# A Nanobody Against a RelE/ParE-Family Toxin: Reading an Interface Change by Change

The target is a type II toxin-antitoxin system RelE/ParE family toxin from Chromatiaceae, and the binder is a nanobody; numbering runs sequentially along each chain.

Target sequence: MRVHWHPSARDEADLAAAFYQRQREGLGRRFLDSLDDAVARASARPGIYPTLAPGIRKCRLKTFPYALVFRGEREIQILAVMHARRTPDYWRNRA

Starting binder sequence: QVQLQESGGGLVQAGGSLRLSCAASGRLLSFRAMGWFRQAPGKEREFVTAINESLDPINYADSVKGRFTISRDNAKNTAYLQMNSLKPEDTAVYYCAGSVVYYAERRSEYVYWGQGTQVTVSS

Structure prediction before any mutation:
């Protein structure tokens, strides 16, 4: 399964991990592990996740208030690593 | 699981050379920076050097400048530390670490750590 990252989505992931790492040693790693788990779940069975827009789906991280915004089926493109409190459509210009 | 695996440590005579490798696995995205730290007995873990994704070294500790060279192969997710002109003072456990911060020099900016590899430089 190929996974491609929009540069802004990668930046969001890195900024979130750095934020948690500043809160407590080890917390940035836990965020990244949770993110990797969400990517794996979205990649394995993309079609089970709810749609946000035509062709675009959301997969929540398990322990952090973030969701993976992605599109595709055979090849997955990550459009955003979205905090739960962001407006739900700020990533639209990345699609 | 994300893992950093160091290799290349060992015993060497003063003036000799070693090359350390650190292979990162289990993560789809490469690290913004990969770094080397070292810890001698009774001392705190100290920054040695790091390299960012653009293959630019971030810094070298004063004690290793001119003798150590960091490099990185992004396709293999592997960082290397070439250590030349080794001194007994370089004896330490060398730790590889990964960061999401592009210009990471502080220990606190590194989120993943390897188990370490021993380097021993005899007189």
């Amino acid at each position: 399964m190929r996974v491609h990252w929009h540069p802004s989505a990668r930046d969001e992931a890195d900024l979130a991990a750095a934020f948690y790492q500043r809160q407590r040693e080890g917390l940035g790693r836990r965020f990244l592990d949770s993110l990797d788990d969400a990517v794996a779940r979205a990649s394995a069975r993309p079609g089970i996740y709810p749609t946000l827009a035509p062709g675009i789906r959301k997969c929540r991280l398990k322990t952090f208030p973030y969701a993976l915004v992605f599109r595709g089926e055979r090849e997955i493109q990550i459009l955003a690593v979205m905090h739960a409190r962001r407006t739900p459509d700020y990533w639209r210009n990345r699609a | 699981q994300v893992q950093l695996q160091e290799s290349g440590g060992g015993l060497v005579q003063a003036g000799g050379s070693l090359r350390l490798s650190c292979a990162a696995s289990g993560r789809l995205l490469s690290f913004r920076a990969m770094g080397w730290f070292r810890q001698a007995p009774g001392k705190e873990r100290e920054f040695v050097t790091a390299i960012n994704e653009s293959l630019d070294p971030i810094n070298y500790a004063d004690s290793v400048k001119g003798r150590f060279t960091i490099s990185r192969d992004n396709a293999k997710n592997t960082a290397y530390l070439q250590m030349n002109s080794l001194k007994p003072e370089d004896t330490a456990v060398y730790y590889c670490a990964g960061s999401v911060v592009y210009y990471a020099e502080r220990r606190s900016e590194y989120v993943y750590w390897g188990q370490g590899t021993q380097v021993t430089v005899s007189s």

The structures here are computed, not measured, and so are the outcomes: each shift in binding is a structure prediction model's own judgement of the variant's interface.

## 1. Y112I

It is through Y112I that the binder is modified, and its predicted affinity for the target holds steady. Tyr112 lies in CDR3, where it packs against the target's Arg29 and Leu32 and hydrogen-bonds to the target's Asp33. Ile112 keeps the packing but has no hydroxyl, and the hydrogen bond goes. Elsewhere, the backbone of binder Val2 gains a hydrogen bond to target Arg29, while that of Ser108 loses one to target Gln21. These gains and losses may roughly cancel. The baseline remains the starting design.

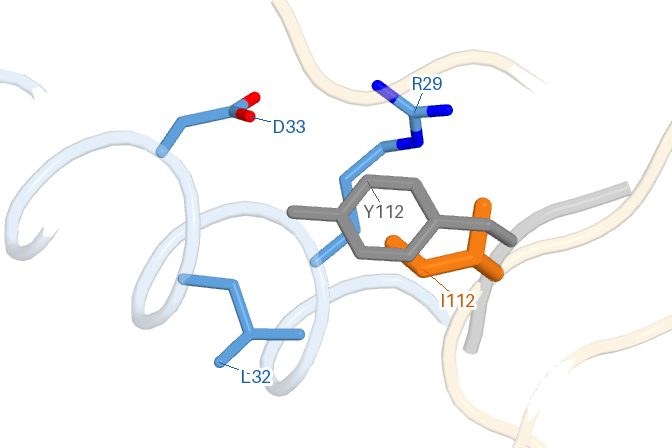
Y112I in close-up, with the old side chain in gray, the new one in orange, and the target's Arg29, Leu32 and Asp33 in blue. Throughout, dashed lines are the polar contacts of just the one model drawn; some don't hold up in repeat predictions, and the text doesn't count them.

## 2. L28I

The L28I variant, modelled in complex with the target, is seemingly a stronger binder. Position 28 is in CDR1. Leu28 makes only marginal contact with the target's Val39, whereas Ile28 packs against both Val39 and Asp36. The two side chains are equally greasy and similar in size, so the benefit probably comes from a better fit of the branched shape rather than from added hydrophobicity. This change is carried forward, and the baseline now has Ile28.

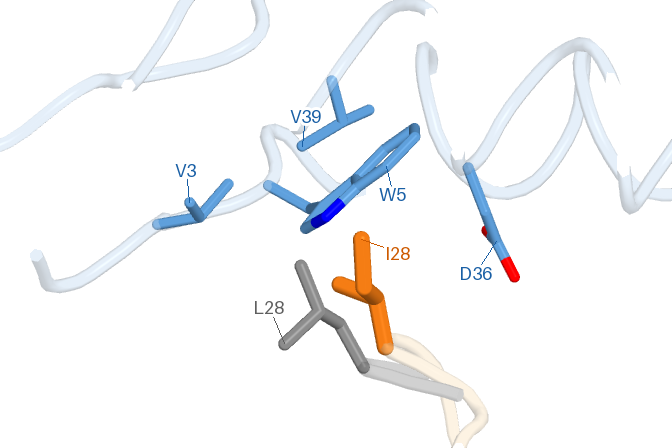
L28I beside the target's Val3, Trp5, Asp36 and Val39.

## 3. F31Y and E53D

If the baseline is edited by F31Y and E53D together, it is expected to bind the target less strongly. Phe31, in CDR1, only grazes the target's Arg10, and Tyr31 does the same. Glu53, in CDR2, forms a salt bridge with that same arginine, and the shorter Asp53 retains it. The listed contacts therefore do not explain the decline, and the pair leaves open which change is responsible. The baseline is unchanged.

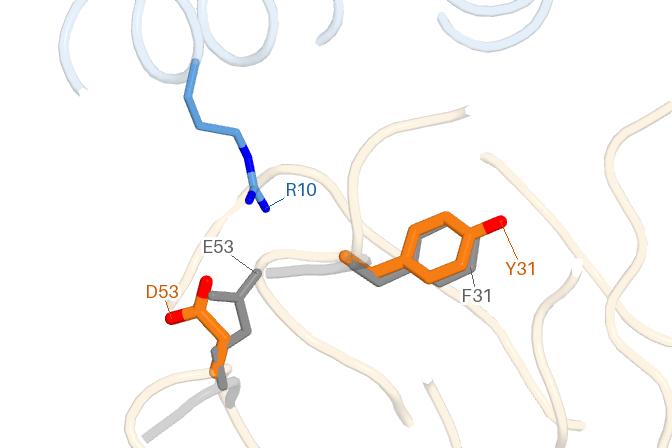
F31Y and E53D, both near the target's Arg10.

## 4. L29M

The L29M variant binds the target worse, probably, in the model's estimate. Leu29 sits in CDR1 and packs against the target's Trp5 and Arg10. Met29 packs against the same two residues, so the contacts alone do not account for the loss. Methionine is longer and more flexible than leucine, and holding it in place may cost more. Leu29 stays in the baseline.

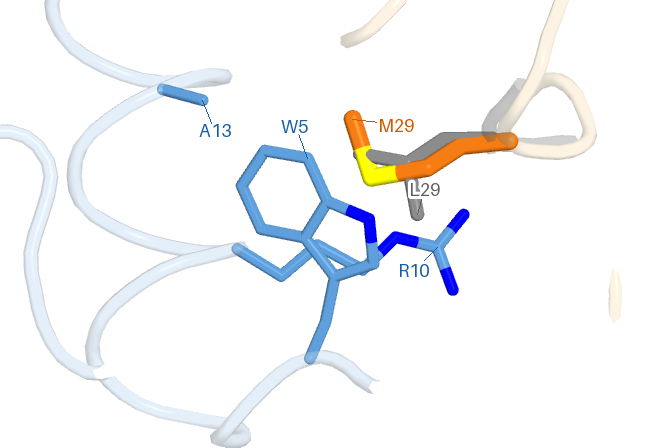
L29M against the target's Trp5, Arg10 and Ala13.

## 5. L55G

Upon L55G, the complex with the target is predicted to form less readily. Leu55 belongs to CDR2 and has no lasting contact with the target; neither does Gly55. Any effect must then be indirect. Glycine removes the whole side chain and frees the backbone, which may leave the loop less well ordered. The baseline keeps Leu55.

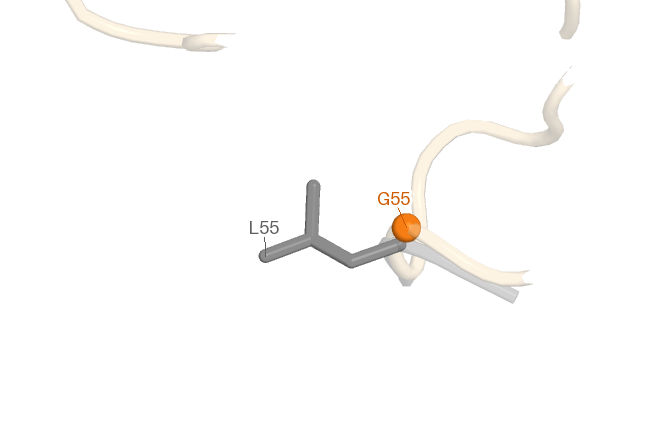
L55G in CDR2, where no target residue is close enough to be drawn.

## 6. R32M and V101L

Predicted binding to the target after R32M and V101L: greatly reduced, tentatively. In the baseline, Arg32 of CDR1 forms salt bridges with the target's Asp11 and Asp14. It also packs on Asp14 and on the target's Arg10, whose like charge is close by. Val101, in CDR3, lightly touches the target's Ala18. With both changes, the model no longer settles on a trustworthy placement, so there are no new contacts to interpret. Methionine cannot pair with the two aspartates, a likely handicap, but the effect of V101L cannot be separated out. Neither change is kept.

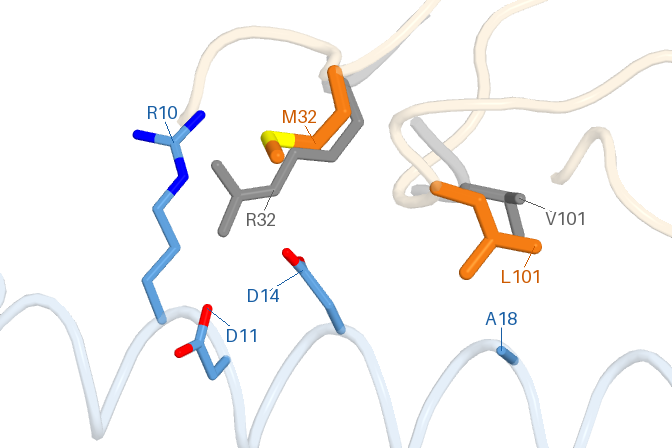
R32M and V101L, with the target's Arg10, Asp11, Asp14 and Ala18.

## 7. S108N

It is through S108N that the binder is next modified, and its predicted affinity for the target holds steady. Ser108, in CDR3, hydrogen-bonds to the target's Gln21 through its backbone, and Asn108 does likewise. Because the bond does not depend on the side chain, a modest polar replacement may be easily tolerated. Binder Arg107 also gains a salt bridge with the target's Glu25, though with no clear predicted benefit. The baseline keeps Ser108.

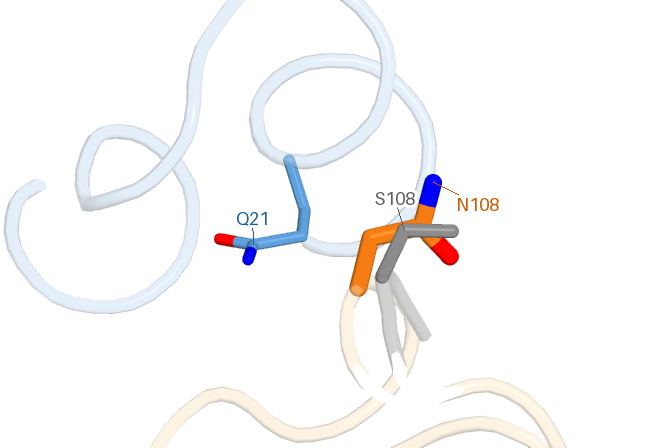
S108N beside the target's Gln21.

## 8. E53Q

The E53Q variant, modelled in complex with the target, is seemingly no different as a binder. Glu53 of CDR2 has its salt bridge with the target's Arg10; Gln53, similar in size but uncharged, makes only slight contact there. A hydrogen bond between binder Ser30 and the same arginine is lost too. That the prediction barely moves suggests this salt bridge adds little by itself. Glu53 remains in the baseline.

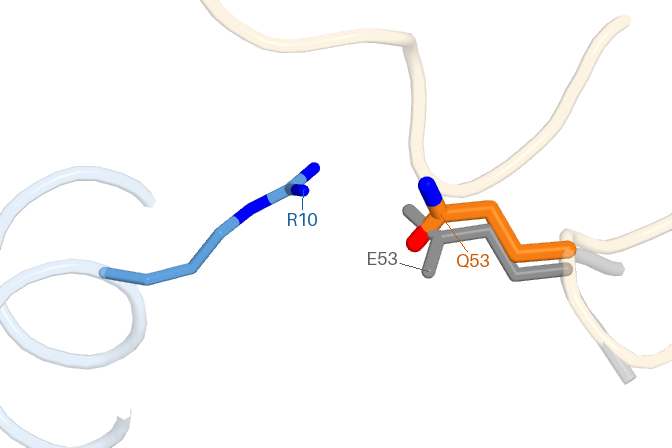
E53Q facing the target's Arg10.

## 9. R27K and F31L

If the baseline is edited by R27K and F31L, it is expected to bind the target much less strongly. Both positions are in CDR1. Arg27 packs on the target's Leu32, and Phe31 touches the target's Arg10 only lightly. The model finds no dependable placement for the double variant, so its contacts cannot be read. R27K preserves the positive charge, while F31L gives up an aromatic ring; either could matter, and the pair does not show which does. The baseline stands.

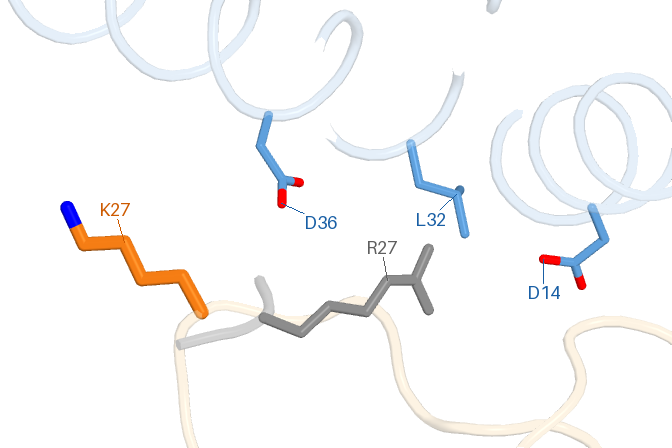
R27K, with the target's Asp14, Leu32 and Asp36.

## 10. G26D and S108Y

The variant with G26D and S108Y binds the target far worse, probably, according to the model. Gly26, in CDR1, comes just within reach of the target's Asp36. Ser108, in CDR3, makes its backbone hydrogen bond to the target's Gln21. Once both are changed, the predicted pose is no longer reliable. Asp26 would bring a negative charge towards the negative Asp36, and Tyr108 is far bulkier than serine. Each is a plausible source of trouble, but they are not tested apart. The baseline is retained.

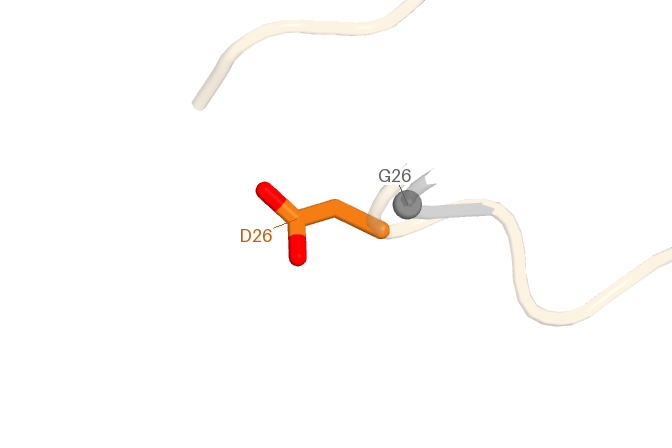
G26D in CDR1, where no target residue is close enough to be drawn.

## 11. L29I and R32F

Upon L29I and R32F, the complex with the target is predicted to form much less readily. Leu29 and Arg32 are CDR1 neighbors: the first packs on the target's Trp5 and Arg10, the second bridges to the target's Asp11 and Asp14. The double variant has no pose worth trusting. Phenylalanine offers bulk but no charge to answer the two aspartates, which may be the larger fault, although L29I could contribute. Both original residues stay.

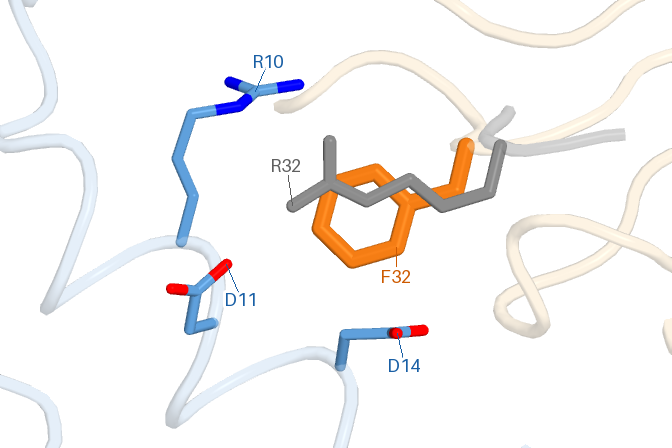
R32F near the target's Arg10, Asp11 and Asp14.

## 12. R32N

Predicted binding to the target after R32N: greatly reduced, tentatively. This time position 32 changes alone. Arg32's salt bridges with the target's Asp11 and Asp14 disappear, and Asn32 instead hydrogen-bonds to the target's Arg10 and Asp14. Polar contact is thus still present, but the positive charge is not. The inference is that neutral hydrogen bonding cannot stand in for charge pairing here. The baseline keeps Arg32.

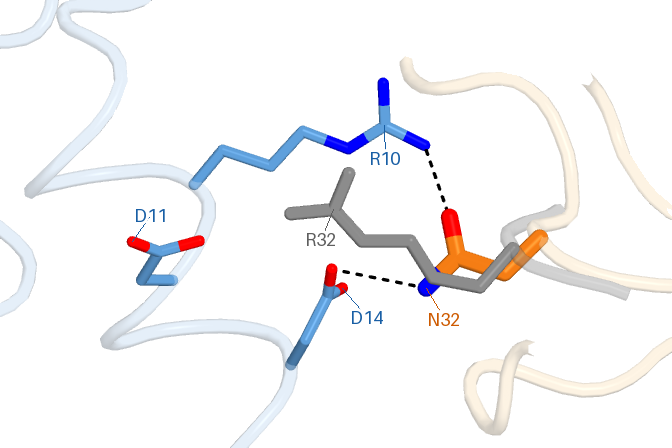
R32N with the target's Arg10, Asp11 and Asp14.

## 13. Y102L and V111F

It is through Y102L and V111F that the binder is modified, and its predicted affinity for the target rises. Both positions are in CDR3. Residue 102 has no steady target contact as either tyrosine or leucine. Val111 packs on the target's Gln21 and Gly28; Phe111 reaches these and also Ala17, Arg29 and Leu32. In exchange, binder Val100 stops packing on the target's Ala17 and Ala18, and a hydrogen bond between Ser30 and target Arg10 is lost. The broader aromatic surface may outweigh those losses, though the pair does not prove it. Both changes enter the baseline.

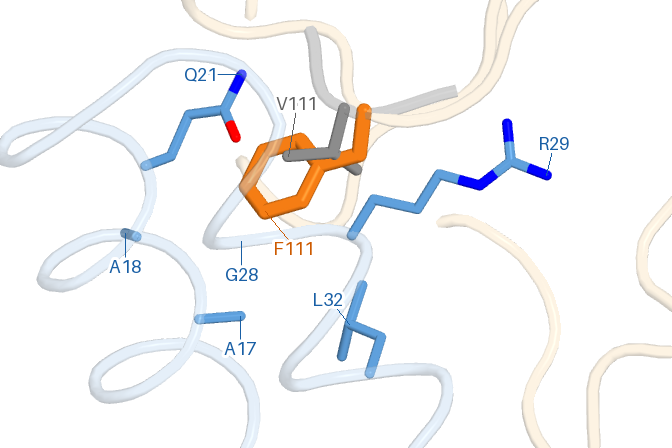
V111F among the target's Ala17, Ala18, Gln21, Gly28, Arg29 and Leu32.

## 14. E53Y

The E53Y variant, modelled in complex with the target, is seemingly a weaker binder. Glu53 in CDR2 pairs with the target's Arg10, but Tyr53 has no steady target contact at all. Loss of the salt bridge is not a sufficient reason, since E53Q loses it too with little predicted effect. Tyrosine's bulk may be what suits this position poorly. Glu53 is kept.

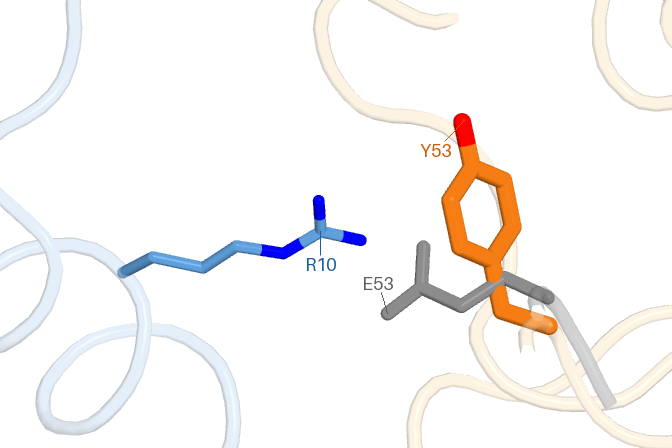
E53Y near the target's Arg10.

## 15. L55G and D56V

If the baseline is edited by L55G and D56V, it is expected to bind the target less strongly. These CDR2 neighbors lack steady target contacts both before and after the change, so the interface offers no direct explanation. L55G is also predicted to weaken binding when made alone, which fits an indirect effect on the loop; what D56V adds is unclear. The baseline does not change.

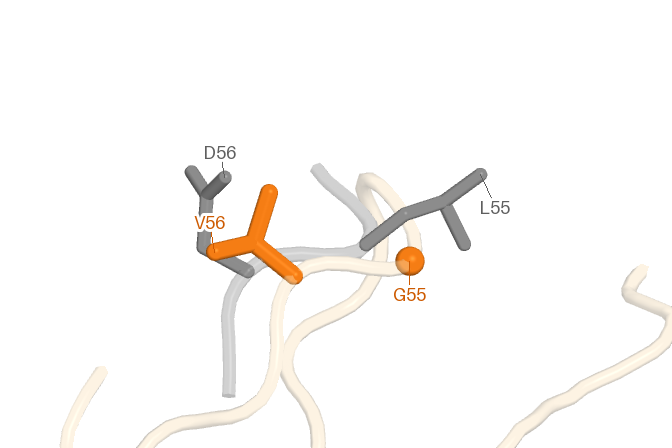
L55G and D56V in CDR2, with no target residue close enough to be drawn.

## 16. A33V

The A33V variant binds the target better, probably, by the model's reckoning. Position 33 closes CDR1, and neither Ala33 nor Val33 has a steady contact with the target. The contacts therefore do not explain the gain. Valine is a larger hydrophobic residue, and it may fill space within the binder and steady the neighboring loop. Val33 joins the baseline.

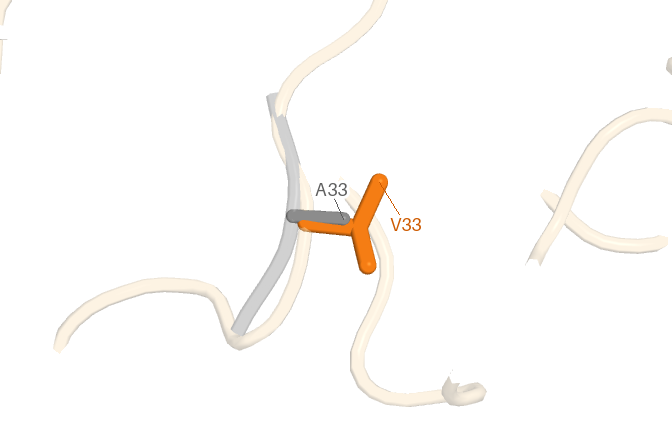
A33V in CDR1, with no target residue close enough to be drawn.

## 17. F31Y

Upon F31Y, now made alone, the complex with the target is predicted to form much less readily. Tyr31, like Phe31 before it, only brushes the target's Arg10, and a hydrogen bond between binder Ser30 and that arginine is even gained. The contacts thus give no reason for so large a drop. The one chemical novelty is a polar hydroxyl on the ring, which may be unwelcome in this part of CDR1. Phe31 remains.

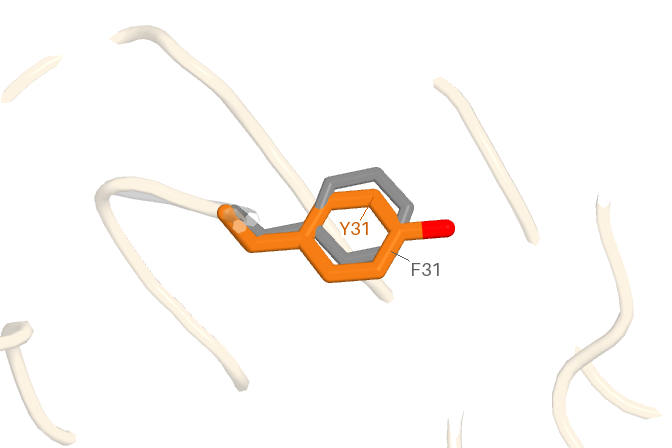
F31Y in CDR1, with no target residue close enough to be drawn.

## 18. F111V

Predicted binding to the target after F111V: reduced, tentatively. This reverses one CDR3 change while leaving Leu102 in place. Phe111 packs on the target's Ala17, Gln21, Gly28, Arg29 and Leu32; Val111 holds only Gln21, Gly28 and Leu32. Binder Val100 regains packing on the target's Ala18, apparently not enough to compensate. The smaller side chain probably covers too little of the surface. The baseline keeps Phe111.

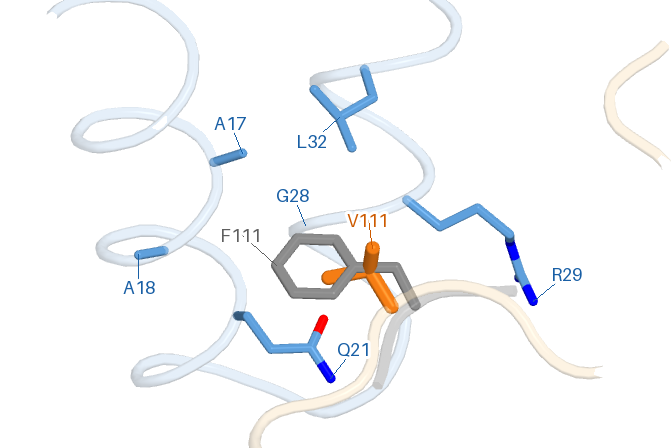
F111V with the target's Ala17, Ala18, Gln21, Gly28, Arg29 and Leu32.

## 19. R32D and S108Y

It is through R32D and S108Y that the binder is modified, and its predicted affinity for the target falls sharply. Arg32 bridges to the target's Asp11 and Asp14, and Ser108 contributes its backbone hydrogen bond to the target's Gln21. The double variant yields no reliable pose. Asp32 would set a negative charge before two others, a probable cause of repulsion, though bulky Tyr108 may share the blame. The baseline is kept.

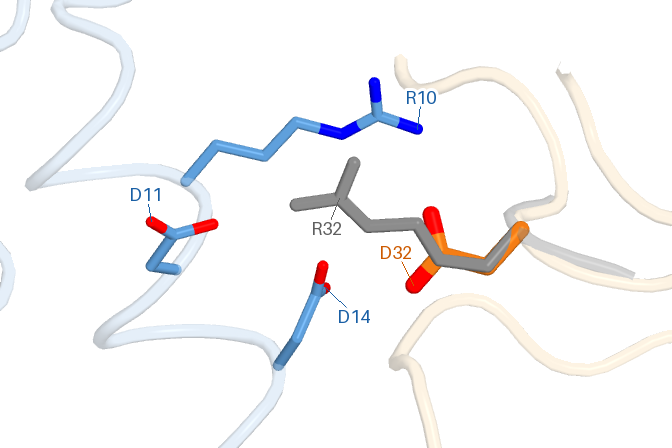
R32D, laid onto the earlier design's pose, with the target's Arg10, Asp11 and Asp14.

## The final design and what this target wants

The best design overall carries L28I, A33V, Y102L and V111F, and is predicted to bind far more strongly than the starting binder.

Final binder sequence: QVQLQESGGGLVQAGGSLRLSCAASGRILSFRVMGWFRQAPGKEREFVTAINESLDPINYADSVKGRFTISRDNAKNTAYLQMNSLKPEDTAVYYCAGSVVLYAERRSEYFYWGQGTQVTVSS

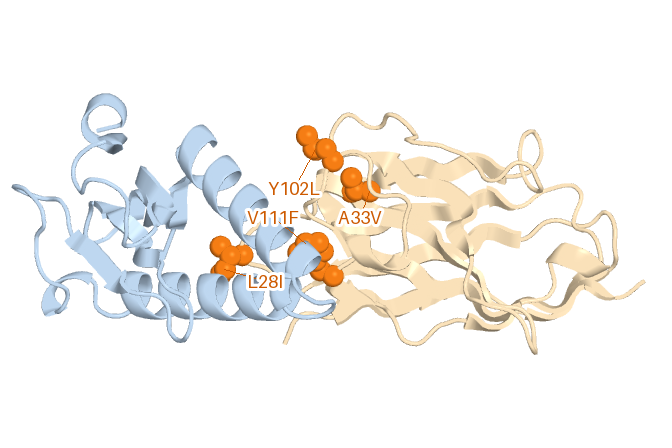
The whole final complex, with the target in pale blue, the binder in pale orange, and the side chains that differ from the start as orange spheres.

The predictions favor a binder that meets this target with charge in CDR1 and hydrophobic surface in CDR3. Position 32 matters most clearly. It needs a positive side chain, arginine here, opposite the target's Asp11 and Asp14; asparagine alone fails badly, and methionine, phenylalanine and aspartate do no better in pairs. Lysine is untested there.

Around it, position 28 favors isoleucine against Asp36 and Val39, and position 29 favors leucine over methionine against Trp5 and Arg10. Phe31 is best left alone, though its contacts do not say why. Arg27 packs on Leu32 and, in the final model, also pairs with Asp36; its replacement by lysine was tried only alongside F31L, so its own weight is uncertain.

In CDR3, position 111 wants a broad aromatic side chain over Ala17, Gln21, Gly28, Arg29 and Leu32, a preference supported by the reversal to valine. Position 112 accepts tyrosine or isoleucine, which suggests that packing on Arg29 and Leu32 counts for more than the hydrogen bond to Asp33. Ser108 tolerates asparagine; tyrosine appears only in failing pairs and is a risk.

At position 53, glutamate and glutamine are predicted to serve about equally well near Arg10, while tyrosine is worth avoiding. Residues away from the target count too: glycine at position 55 is disfavored, and valine at position 33 is favored. The value of Leu102 remains unresolved, because it was never tested apart from Phe111's arrival.